# Designing an antibody Fv against ClpS

A phenylalanine, flanked by a loop and neighbouring helical surfaces, is the landmark of this site on ClpS, the ATP-dependent Clp protease adaptor from Bacteroidota. The binder is an antibody Fv. Every structure and binding outcome here is computed, and none is measured.

Target sequence (possibly a single domain): MFIDQKTEGEVREEVISTTKDIKDLILFNDDVHTFDFVIKSLMRICSHSAEQAEQSAYIVHNNGKCTVKHGEVSKIKPMCKALTDQGLTAEVK

Starting design: VH: EVQLVESGGVLVKPGGSLKLSCAASGFTFSKYNMSWVRQTPEKRLEWVATILPDGSFTYYTDDVKGRFTVSRDNARNNLFLQMSHLRSEDTGIYYCSRSRKYWSMDFWGRGTTLTVSS VL: DIQMTQSPTSLSVSVGETVTITCRISENILDALAWYQQKEGKSPQLLVYAASKLADGVPSRFSGSGSGTQYSLKINSLQSEDFGNYYCQHTFTDPPTFGGGTKVEIK

Structure prediction before any mutation:
């Protein structure tokens, strides 16, 4: 597929490169951490505003989970690891 | 069934030291936040300390910082409160509690009474 | 620290009456509020968590409500076993402080 087909190869490579790894970062409720801890973690790790972090924490505690970031897996995976390193429960889906 | 049994409360003079214990059974102790709460003679409830399931973080009310240390032994299902430099204001019933959803304390022990008096 | 104001300090009521206890908080705690009951000579017991969710085994005559900075515990058709002390607690951040308590007495 990617051998030197210049016209289609260039388009295919860019399309494949730009479309394949969009994922959601999902935070789950853990019953261990306070709202304030979750809010501060989301602001620091996921670049949430205070209002966005408050809303996300509320959703997590009431609904069990919340999507807290959407984007390329290369950007989402480090955020997921940073959240789990803080003891929070998160997944990339 | 969940059981929390505190022990070690006695009469101690001001400035003294004491270690409280809480024996836990009927649940997976290592999966829960555990807390100490005291009740004053006036019936006020005061949160004292919380320790996370793996012991990675401890939290204290300002009054007791530097004087009290909460710890846990997950292998033996024990929670501890090491107290030093005791004051008359530390007098009360000390409860061990299990924290769960939203740090709410869904089970409390019977309490152990500490009296700090000359 | 978050300030907790619980009212009233005490109530005298008859069996069958409806009781409301209020907890006011100095800042928004995002429903991170619990209610406890303590009967004479006993340890506290959880009634309500997350402002409105009943703990397991709590009779449906108990209910929690409110949001933001003001929350209430309601006891519909109070029973003789319901007298004692009631406490609110925020659990938003450390320190998770308690309200001053409300004594509910049988008239």
């Amino acid at each position: 597929m990617f051998i030197d087909q210049k016209t289609e190869g260039e388009v295919r490579e860019e399309v494949i490169s730009t479309t394949k790894d969009i994922k959601d970062l999902i935070l789950f409720n853990d019953d261990v951490h306070t709202f304030d801890f979750v809010i501060k973690s989301l602001m620091r790790i996921c670049s949430h505003s205070a209002e966005q972090a408050e809303q996300s924490a509320y959703i997590v505690h009431n609904n069990g989970k919340c999507t807290v970031k959407h984007g390329e897996v290369s950007k989402i995976k480090p955020m997921c690891k940073a959240l789990t390193d803080q003891g929070l429960t998160a997944e990339v889906k | 069934e969940v059981q929390l049994v505190e022990s070690g409360g006695v009469l101690v003079k001001p400035g003294g030291s004491l270690k409280l214990s809480c024996a836990a059974s009927g649940f997976t102790f290592s999966k829960y936040n555990m807390s100490w709460v005291r009740q004053t003679p006036e019936k006020r409830l005061e949160w004292v300390a919380t320790i996370l399931p793996d012991g990675s973080f401890t939290y204290y009310t300002d009054d007791v910082k530097g004087r009290f240390t909460v710890s846990r032994d997950n292998a033996r299902n024990n929670l501890f409160l090491q107290m030093s430099h005791l004051r008359s204001e530390d007098t009360g019933i000390y409860y061990c509690s299990r924290s769960r959803k939203y740090w709410s304390m869904d089970f409390w022990g019977r309490g152990t009474t500490l009296t700090v008096s000359s | 620290d978050i300030q907790m104001t619980q009212s009233p300090t005490s109530l005298s009521v008859s069996v069958g009456e409806t009781v409301t206890i209020t907890c006011r908080i100095s800042e928004n705690i995002l429903d991170a509020l619990a209610w406890y009951q303590q009967k004479e000579g006993k340890s506290p017991q959880l009634l309500v968590y997350a402002a409105s969710k009943l703990a397991d085994g709590v009779p449906s005559r108990f209910s929690g409500s409110g949001s933001g900075t003001q929350y209430s515990l309601k006891i519909n058709s109070l029973q003789s076993e319901d007298f004692g002390n009631y406490y609110c607690q925020h659990t938003f951040t450390d320190p998770p402080t308690f309200g001053g308590g409300t004594k509910v007495e049988i008239k």

H: and L: mark the binder's heavy and light chains, and unprefixed residues belong to ClpS. Numbering is sequential along each chain.

In the starting model, L:Leu30, L:Ala32, L:Phe92 and H:Tyr102 surround the target's Phe35. H:Asn33, H:Leu52, H:Pro53 and H:Trp103 gather around Val32 in the loop. L:Asp31 hydrogen-bonds to Tyr58, and L:Thr93 to Asp36. Each trial is compared with the reference, the best design so far, which changes only when a trial beats it.

## Trial 1

When L:Ile29→Glu + L:Phe92→Leu is applied, predicted binding weakens sharply. L:Phe92, in CDR-L3, lies against Phe35, Asp36 and Ile39 and makes backbone hydrogen bonds with the first two. L:Ile29 has no steady target contact. The variant cannot be placed reliably, so its contacts are unknown. Leucine may cover too little surface, or glutamate may unsettle CDR-L1.

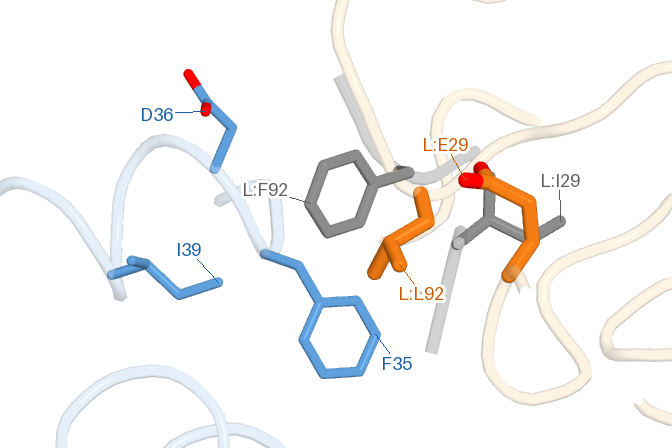
L:Phe92→Leu and L:Ile29→Glu with Phe35, Asp36 and Ile39, showing old side chains in gray, new ones in orange and target residues in blue. Dashes in these pictures mark polar contacts in a single prediction; the discussion ignores those that don't recur across predictions.

## Trial 2

For the L:Phe92→Leu + L:Thr93→Tyr variant, computed binding strength drops steeply. The ring at L:92 goes again, and a bulky tyrosine replaces the threonine that bonds to Asp36. No dependable pose emerges. Two losses sharing the leucine cast suspicion on it, although neither isolates it.

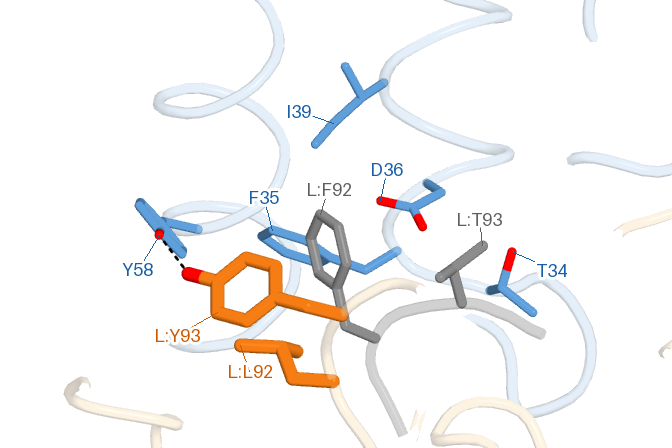
L:Phe92→Leu and L:Thr93→Tyr with Thr34, Phe35, Asp36, Ile39 and Tyr58.

## Trial 3

With H:Lys101→Arg + H:Tyr102→Val, the binder is predicted to hold less tightly. In CDR-H3, H:Lys101 only grazes Asp31, while H:Tyr102 touches Phe35 and His61 and hydrogen-bonds to the His61 backbone. Arginine keeps the charge, and valine shortens the reach. With the new pose uncertain, either swap could be responsible.

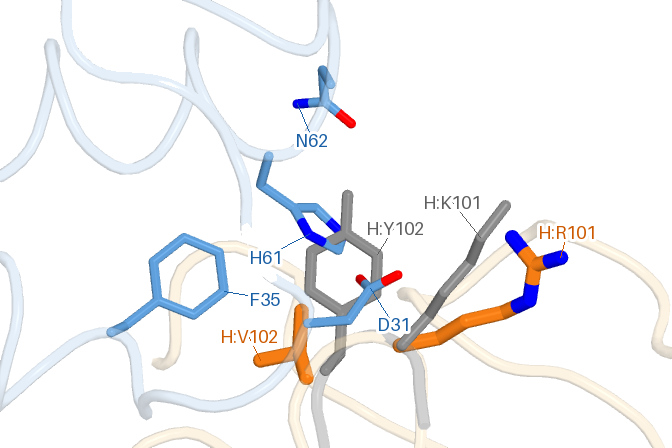
H:Tyr102→Val and H:Lys101→Arg with Asp31, Phe35, His61 and Asn62.

## Trial 4

The predicted effect of H:Asn33→Ile + L:Ala32→Gly is strongly unfavorable. H:Asn33 hydrogen-bonds to the Val32 backbone, which an isoleucine side chain cannot do. Glycine removes the methyl group that L:Ala32 sets against Phe35. Both losses are plausible causes, but the model offers no trustworthy complex to check.

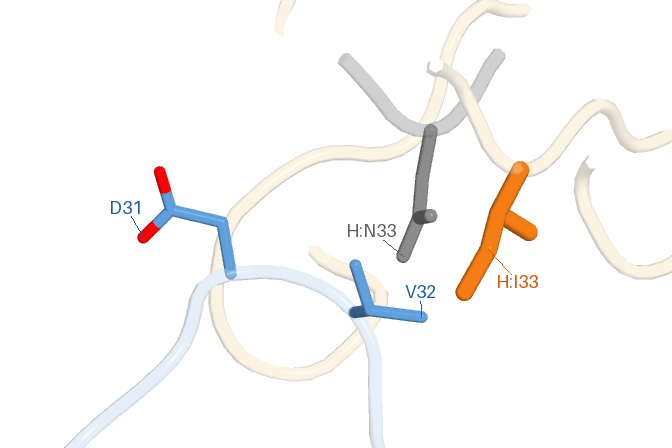
H:Asn33→Ile with Asp31 and Val32.

## Trial 5

If the binder carries H:Leu52→Asp + L:Ile29→Leu, it is expected to bind far less strongly. H:Leu52, in CDR-H2, rests on Val32, and a charged carboxylate is probably a poor partner for that nonpolar side chain. The L:29 swap is conservative and alters no established contact. The variant's placement is unresolved.

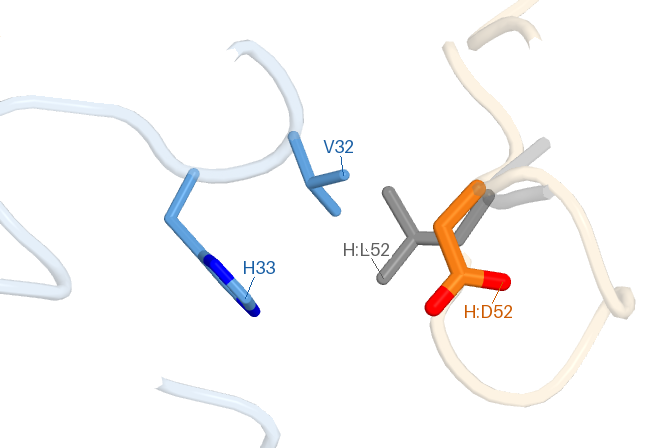
H:Leu52→Asp with Val32 and His33.

## Trial 6

Following H:Asn33→Tyr + L:Leu30→Met, the binder is predicted to bind much less tightly. Tyrosine may be too large for the asparagine's place against Val32. Methionine is a more flexible substitute for the leucine that touches Phe35 and Glu54. No reliable pose distinguishes these explanations.

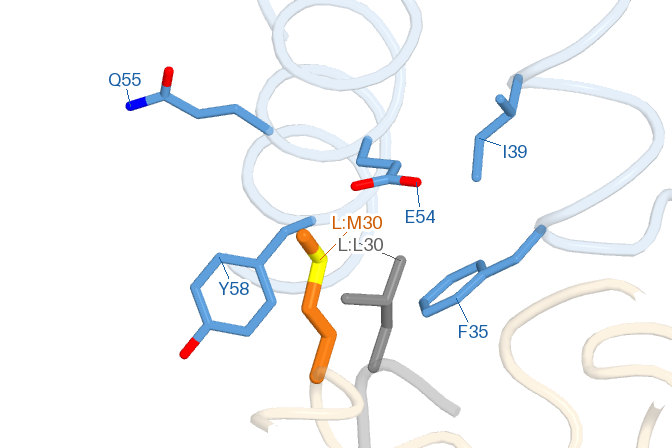
L:Leu30→Met with Phe35, Ile39, Glu54, Gln55 and Tyr58.

## Trial 7

When H:Tyr102→Met + L:Thr93→Ile is applied, modelled binding falls off greatly. The swaps remove the hydroxyl groups of residues facing His61 and Asp36, and isoleucine brings extra hydrocarbon toward an acidic side chain. The new contacts cannot be determined, so neither position can take the blame alone.

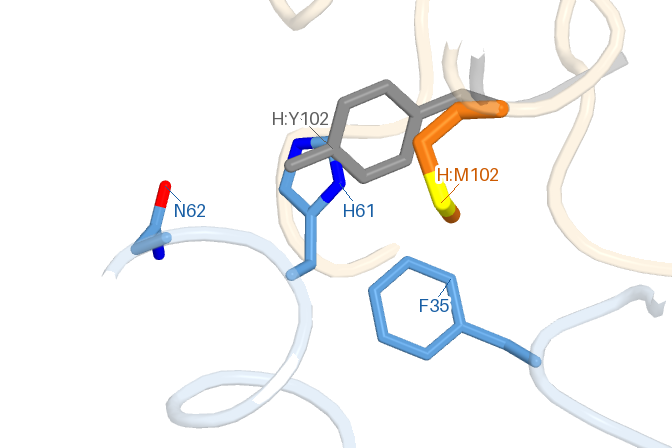
H:Tyr102→Met with Phe35, His61 and Asn62.

## Trial 8

For the H:Ser99→Ile + L:Thr91→Ile variant, predicted binding strength shrinks drastically, and no convincing pose is found. H:Ser99 has no regular target contact and L:Thr91 merely brushes Thr34, so the contacts do not explain the loss. The larger side chains may distort the CDR3 loops.

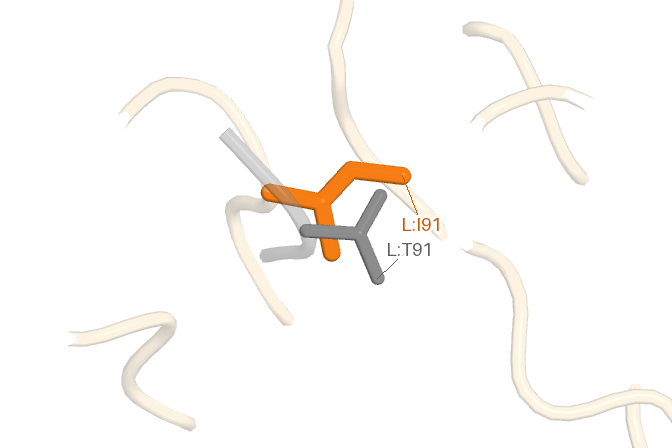
L:Thr91→Ile, with no target residue near enough to draw.

## Trial 9

With H:Arg100→His + L:Phe92→His, the binder is expected to grip far less tightly. H:Arg100 only skims Asp31, though its charge may count. Histidine keeps a ring at L:92, but a smaller, more polar one that probably suits Phe35 and Ile39 less well. The complex is too uncertain to confirm this.

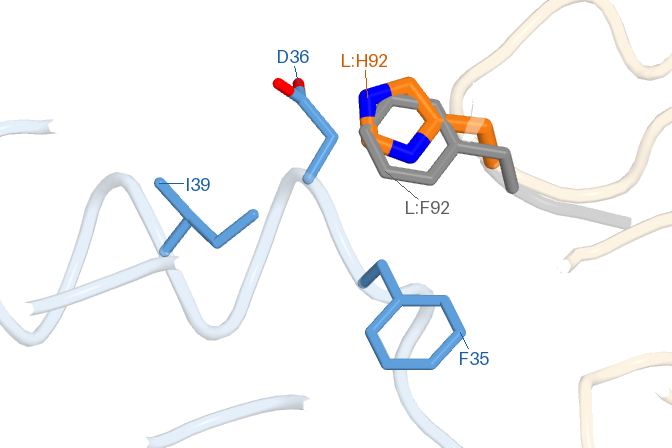
L:Phe92→His with Phe35, Asp36 and Ile39.

## Trial 10

The computed effect of H:Ser99→Leu + H:Tyr102→Phe is favorable. H:Phe102 keeps the contacts with Phe35 and His61 but gives up the hydrogen bond to the His61 backbone. L:Phe92 also loses its backbone bond to Phe35, so neither bond seems essential. H:Leu99 stays clear of the target, as the serine did, and the contacts leave the gain unexplained. Both swaps enter the reference.

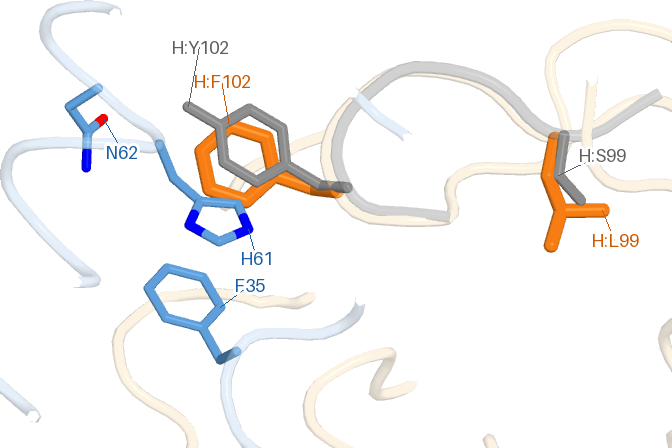
H:Tyr102→Phe and H:Ser99→Leu with Phe35, His61 and Asn62.

## Trial 11

If the binder takes L:Asp31→Gln + L:Thr93→His, it is predicted to bind less strongly. L:Gln31 still hydrogen-bonds to Tyr58 but no longer lies against it. L:His93 touches Asp36 without the threonine's hydrogen bond. Each position sheds an interaction, though the larger side chains may also simply fit less well.

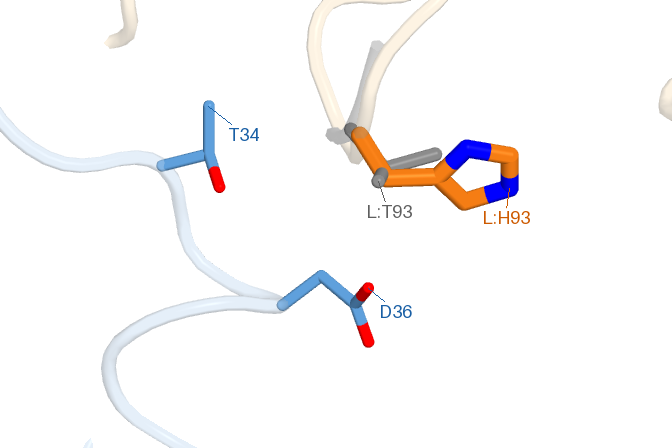
L:Thr93→His with Thr34 and Asp36.

## Trial 12

Following H:Leu52→Tyr + L:Pro95→Leu, predicted binding is tighter. H:Tyr52 keeps the Val32 contact and extends to His33, so its broad ring plausibly helps by covering more of the target loop. L:95 has no steady target contact before or after, but could act through the shape of CDR-L3. The design improves even though L:Thr93 loses its hydrogen bond to Asp36. Both swaps are carried forward.

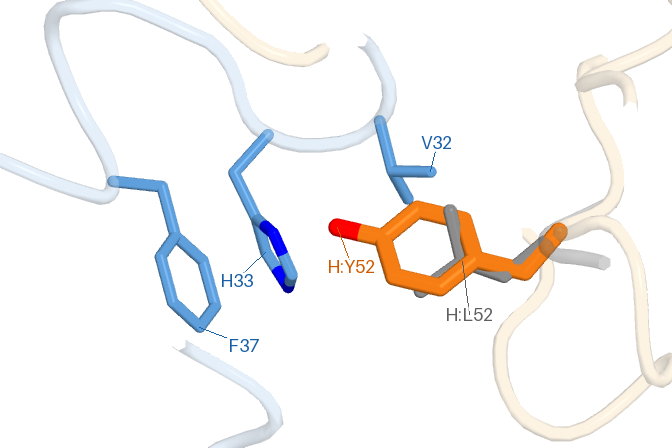
H:Leu52→Tyr with Val32, His33 and Phe37.

## Trial 13

When H:Phe102→His + L:Asp94→Ile is applied, binding is expected to weaken greatly. A polar ring replaces the one against Phe35 and His61, while a hydrophobic side chain replaces an aspartate at the fringe of Thr34. The model cannot settle on a pose, and the cause stays open.

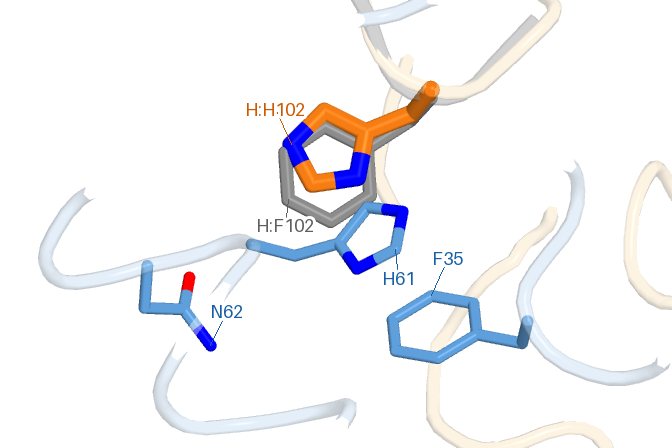
H:Phe102→His with Phe35, His61 and Asn62.

## Trial 14

For the H:Tyr59→His + H:Phe102→Leu variant, predicted binding strength grows. H:Leu102 reaches both Phe35 and His61, so this position does not need an aromatic ring. H:His59 loses the tyrosine's glancing contact with Phe37. No new contact accounts for the gain, which could come from either swap. Both join the reference.

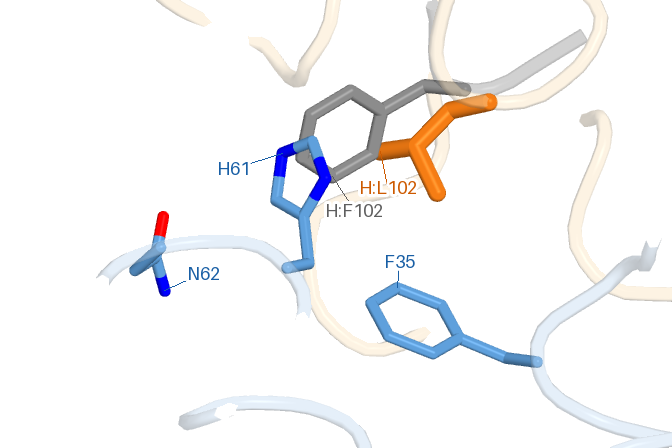
H:Phe102→Leu with Phe35, His61 and Asn62.

## Trial 15

With H:Tyr52→Ile + H:Leu102→Ile, modelled binding is much looser. H:Ile52 retains Val32 but loses His33, while H:Ile102 keeps both of the leucine's partners. This mirrors trial 12 and supports the value of reaching His33, although the altered branching at H:102 may also contribute.

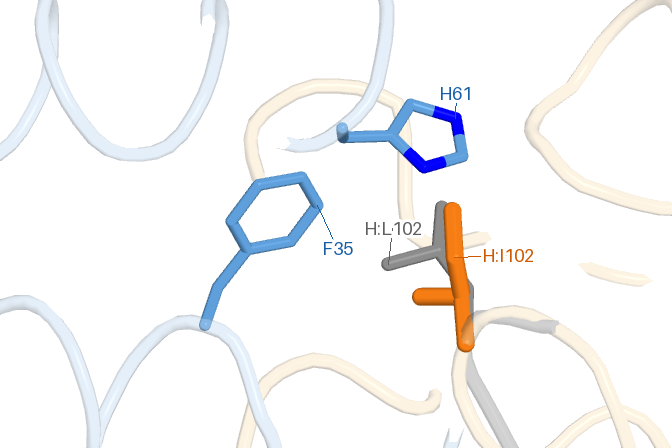
H:Leu102→Ile with Phe35 and His61.

## Trial 16

The predicted effect of H:Leu102→Lys + L:Asp94→Glu is about neutral. Lysine still meets Phe35 and His61, presumably through its hydrocarbon stem. L:Glu94 reaches further than aspartate, resting against Thr34 and hydrogen-bonding to it, but brings its negative charge close to Asp36. Attraction and repulsion may cancel. Neither swap is kept.

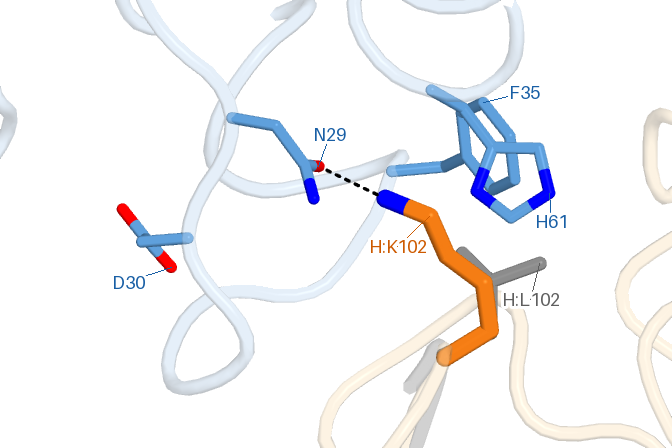
H:Leu102→Lys with Asn29, Asp30, Phe35 and His61.

## Trial 17

If the binder has H:Leu102→Val + L:Asp94→Glu, it is expected to bind about as strongly as the reference. L:Glu94 makes the same trade between Thr34 and Asp36. The shorter H:Val102 touches His61 but misses Phe35. With glutamate in both variants, valine and lysine perform alike, suggesting real latitude at H:102. The reference stands.

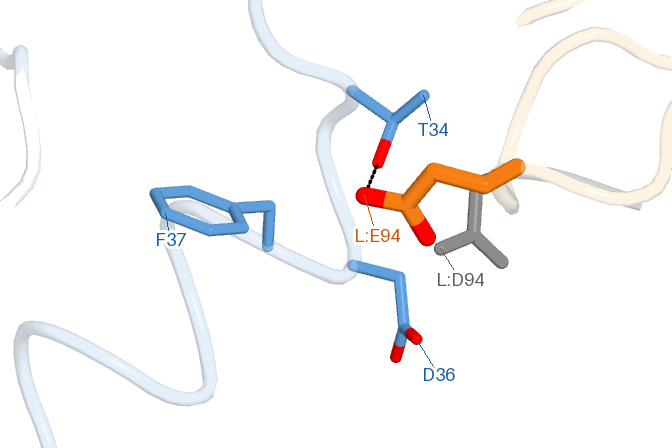
L:Asp94→Glu with Thr34, Asp36 and Phe37.

## Trial 18

Following L:Asp31→Asn + L:Phe92→Tyr, predicted binding is about as tight as the reference's. L:Tyr92 preserves the contacts with Phe35, Asp36 and Ile39 and the backbone bond to Asp36, consistent with a preference for a six-membered ring. L:Asn31 loses the hydrogen bond to Tyr58 and only grazes it. That loss is either cheap or offset by the tyrosine. Neither swap is adopted.

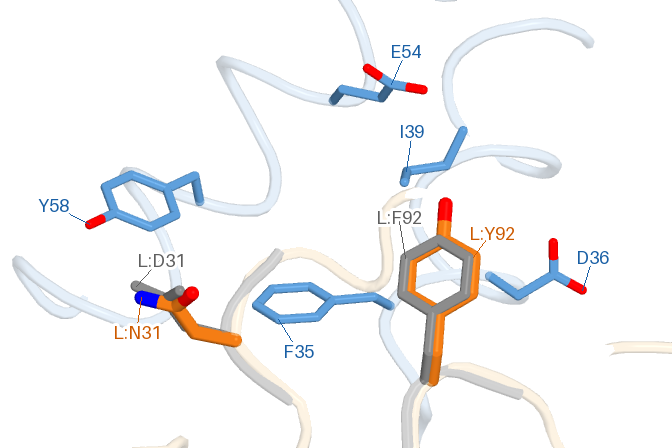
L:Phe92→Tyr and L:Asp31→Asn with Phe35, Asp36, Ile39, Glu54 and Tyr58.

## The resulting design

The best design comes from trial 14 and differs from the start by H:Leu52→Tyr + H:Tyr59→His + H:Ser99→Leu + H:Tyr102→Leu + L:Pro95→Leu. It is predicted to bind far better than the start, with moderate confidence in the modelled interface.

Final sequence: VH: EVQLVESGGVLVKPGGSLKLSCAASGFTFSKYNMSWVRQTPEKRLEWVATIYPDGSFTHYTDDVKGRFTVSRDNARNNLFLQMSHLRSEDTGIYYCSRLRKLWSMDFWGRGTTLTVSS VL: DIQMTQSPTSLSVSVGETVTITCRISENILDALAWYQQKEGKSPQLLVYAASKLADGVPSRFSGSGSGTQYSLKINSLQSEDFGNYYCQHTFTDLPTFGGGTKVEIK

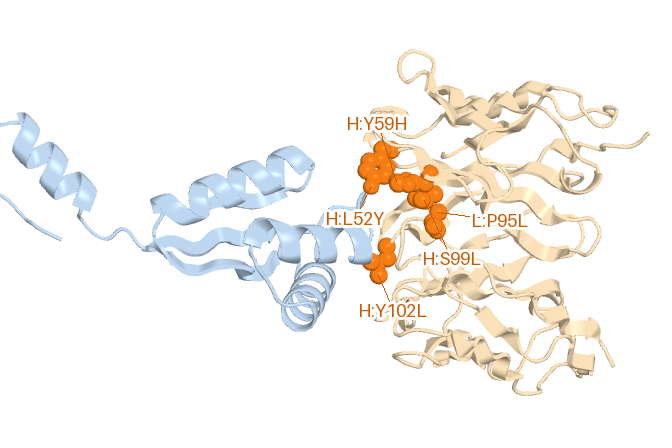
The whole final complex, with ClpS in pale blue, the binder in pale orange and side chains that differ from the start as orange spheres.

## What ClpS wants from a binder

Every trial changes two residues, so these preferences are inferences. Around Phe35, the predictions favor a nonpolar surround: phenylalanine or tyrosine at L:92, which also covers Asp36 and Ile39, supported by L:Leu30 and L:Ala32. H:102, against Phe35 and His61, holds leucine in the best design and needs neither a ring nor a hydrogen bond. Lysine and valine are tolerated there alongside L:Glu94.

At the target loop, the predictions favor tyrosine at H:52, spanning Val32 and His33 beside H:Pro53. They also favor keeping H:Asn33, which bonds to the Val32 backbone, as does the untested H:Trp103. Small polar residues appear to suit the contacts with Tyr58 and Asp36, namely L:Asp31 and L:Thr93, though their hydrogen bonds seem dispensable.

The substitutions to avoid, each seen only in pairs with weaker predicted binding, are leucine or histidine at L:92, aspartate or isoleucine at H:52, bulkier residues at H:33 or L:93, and methionine, histidine or isoleucine at H:102.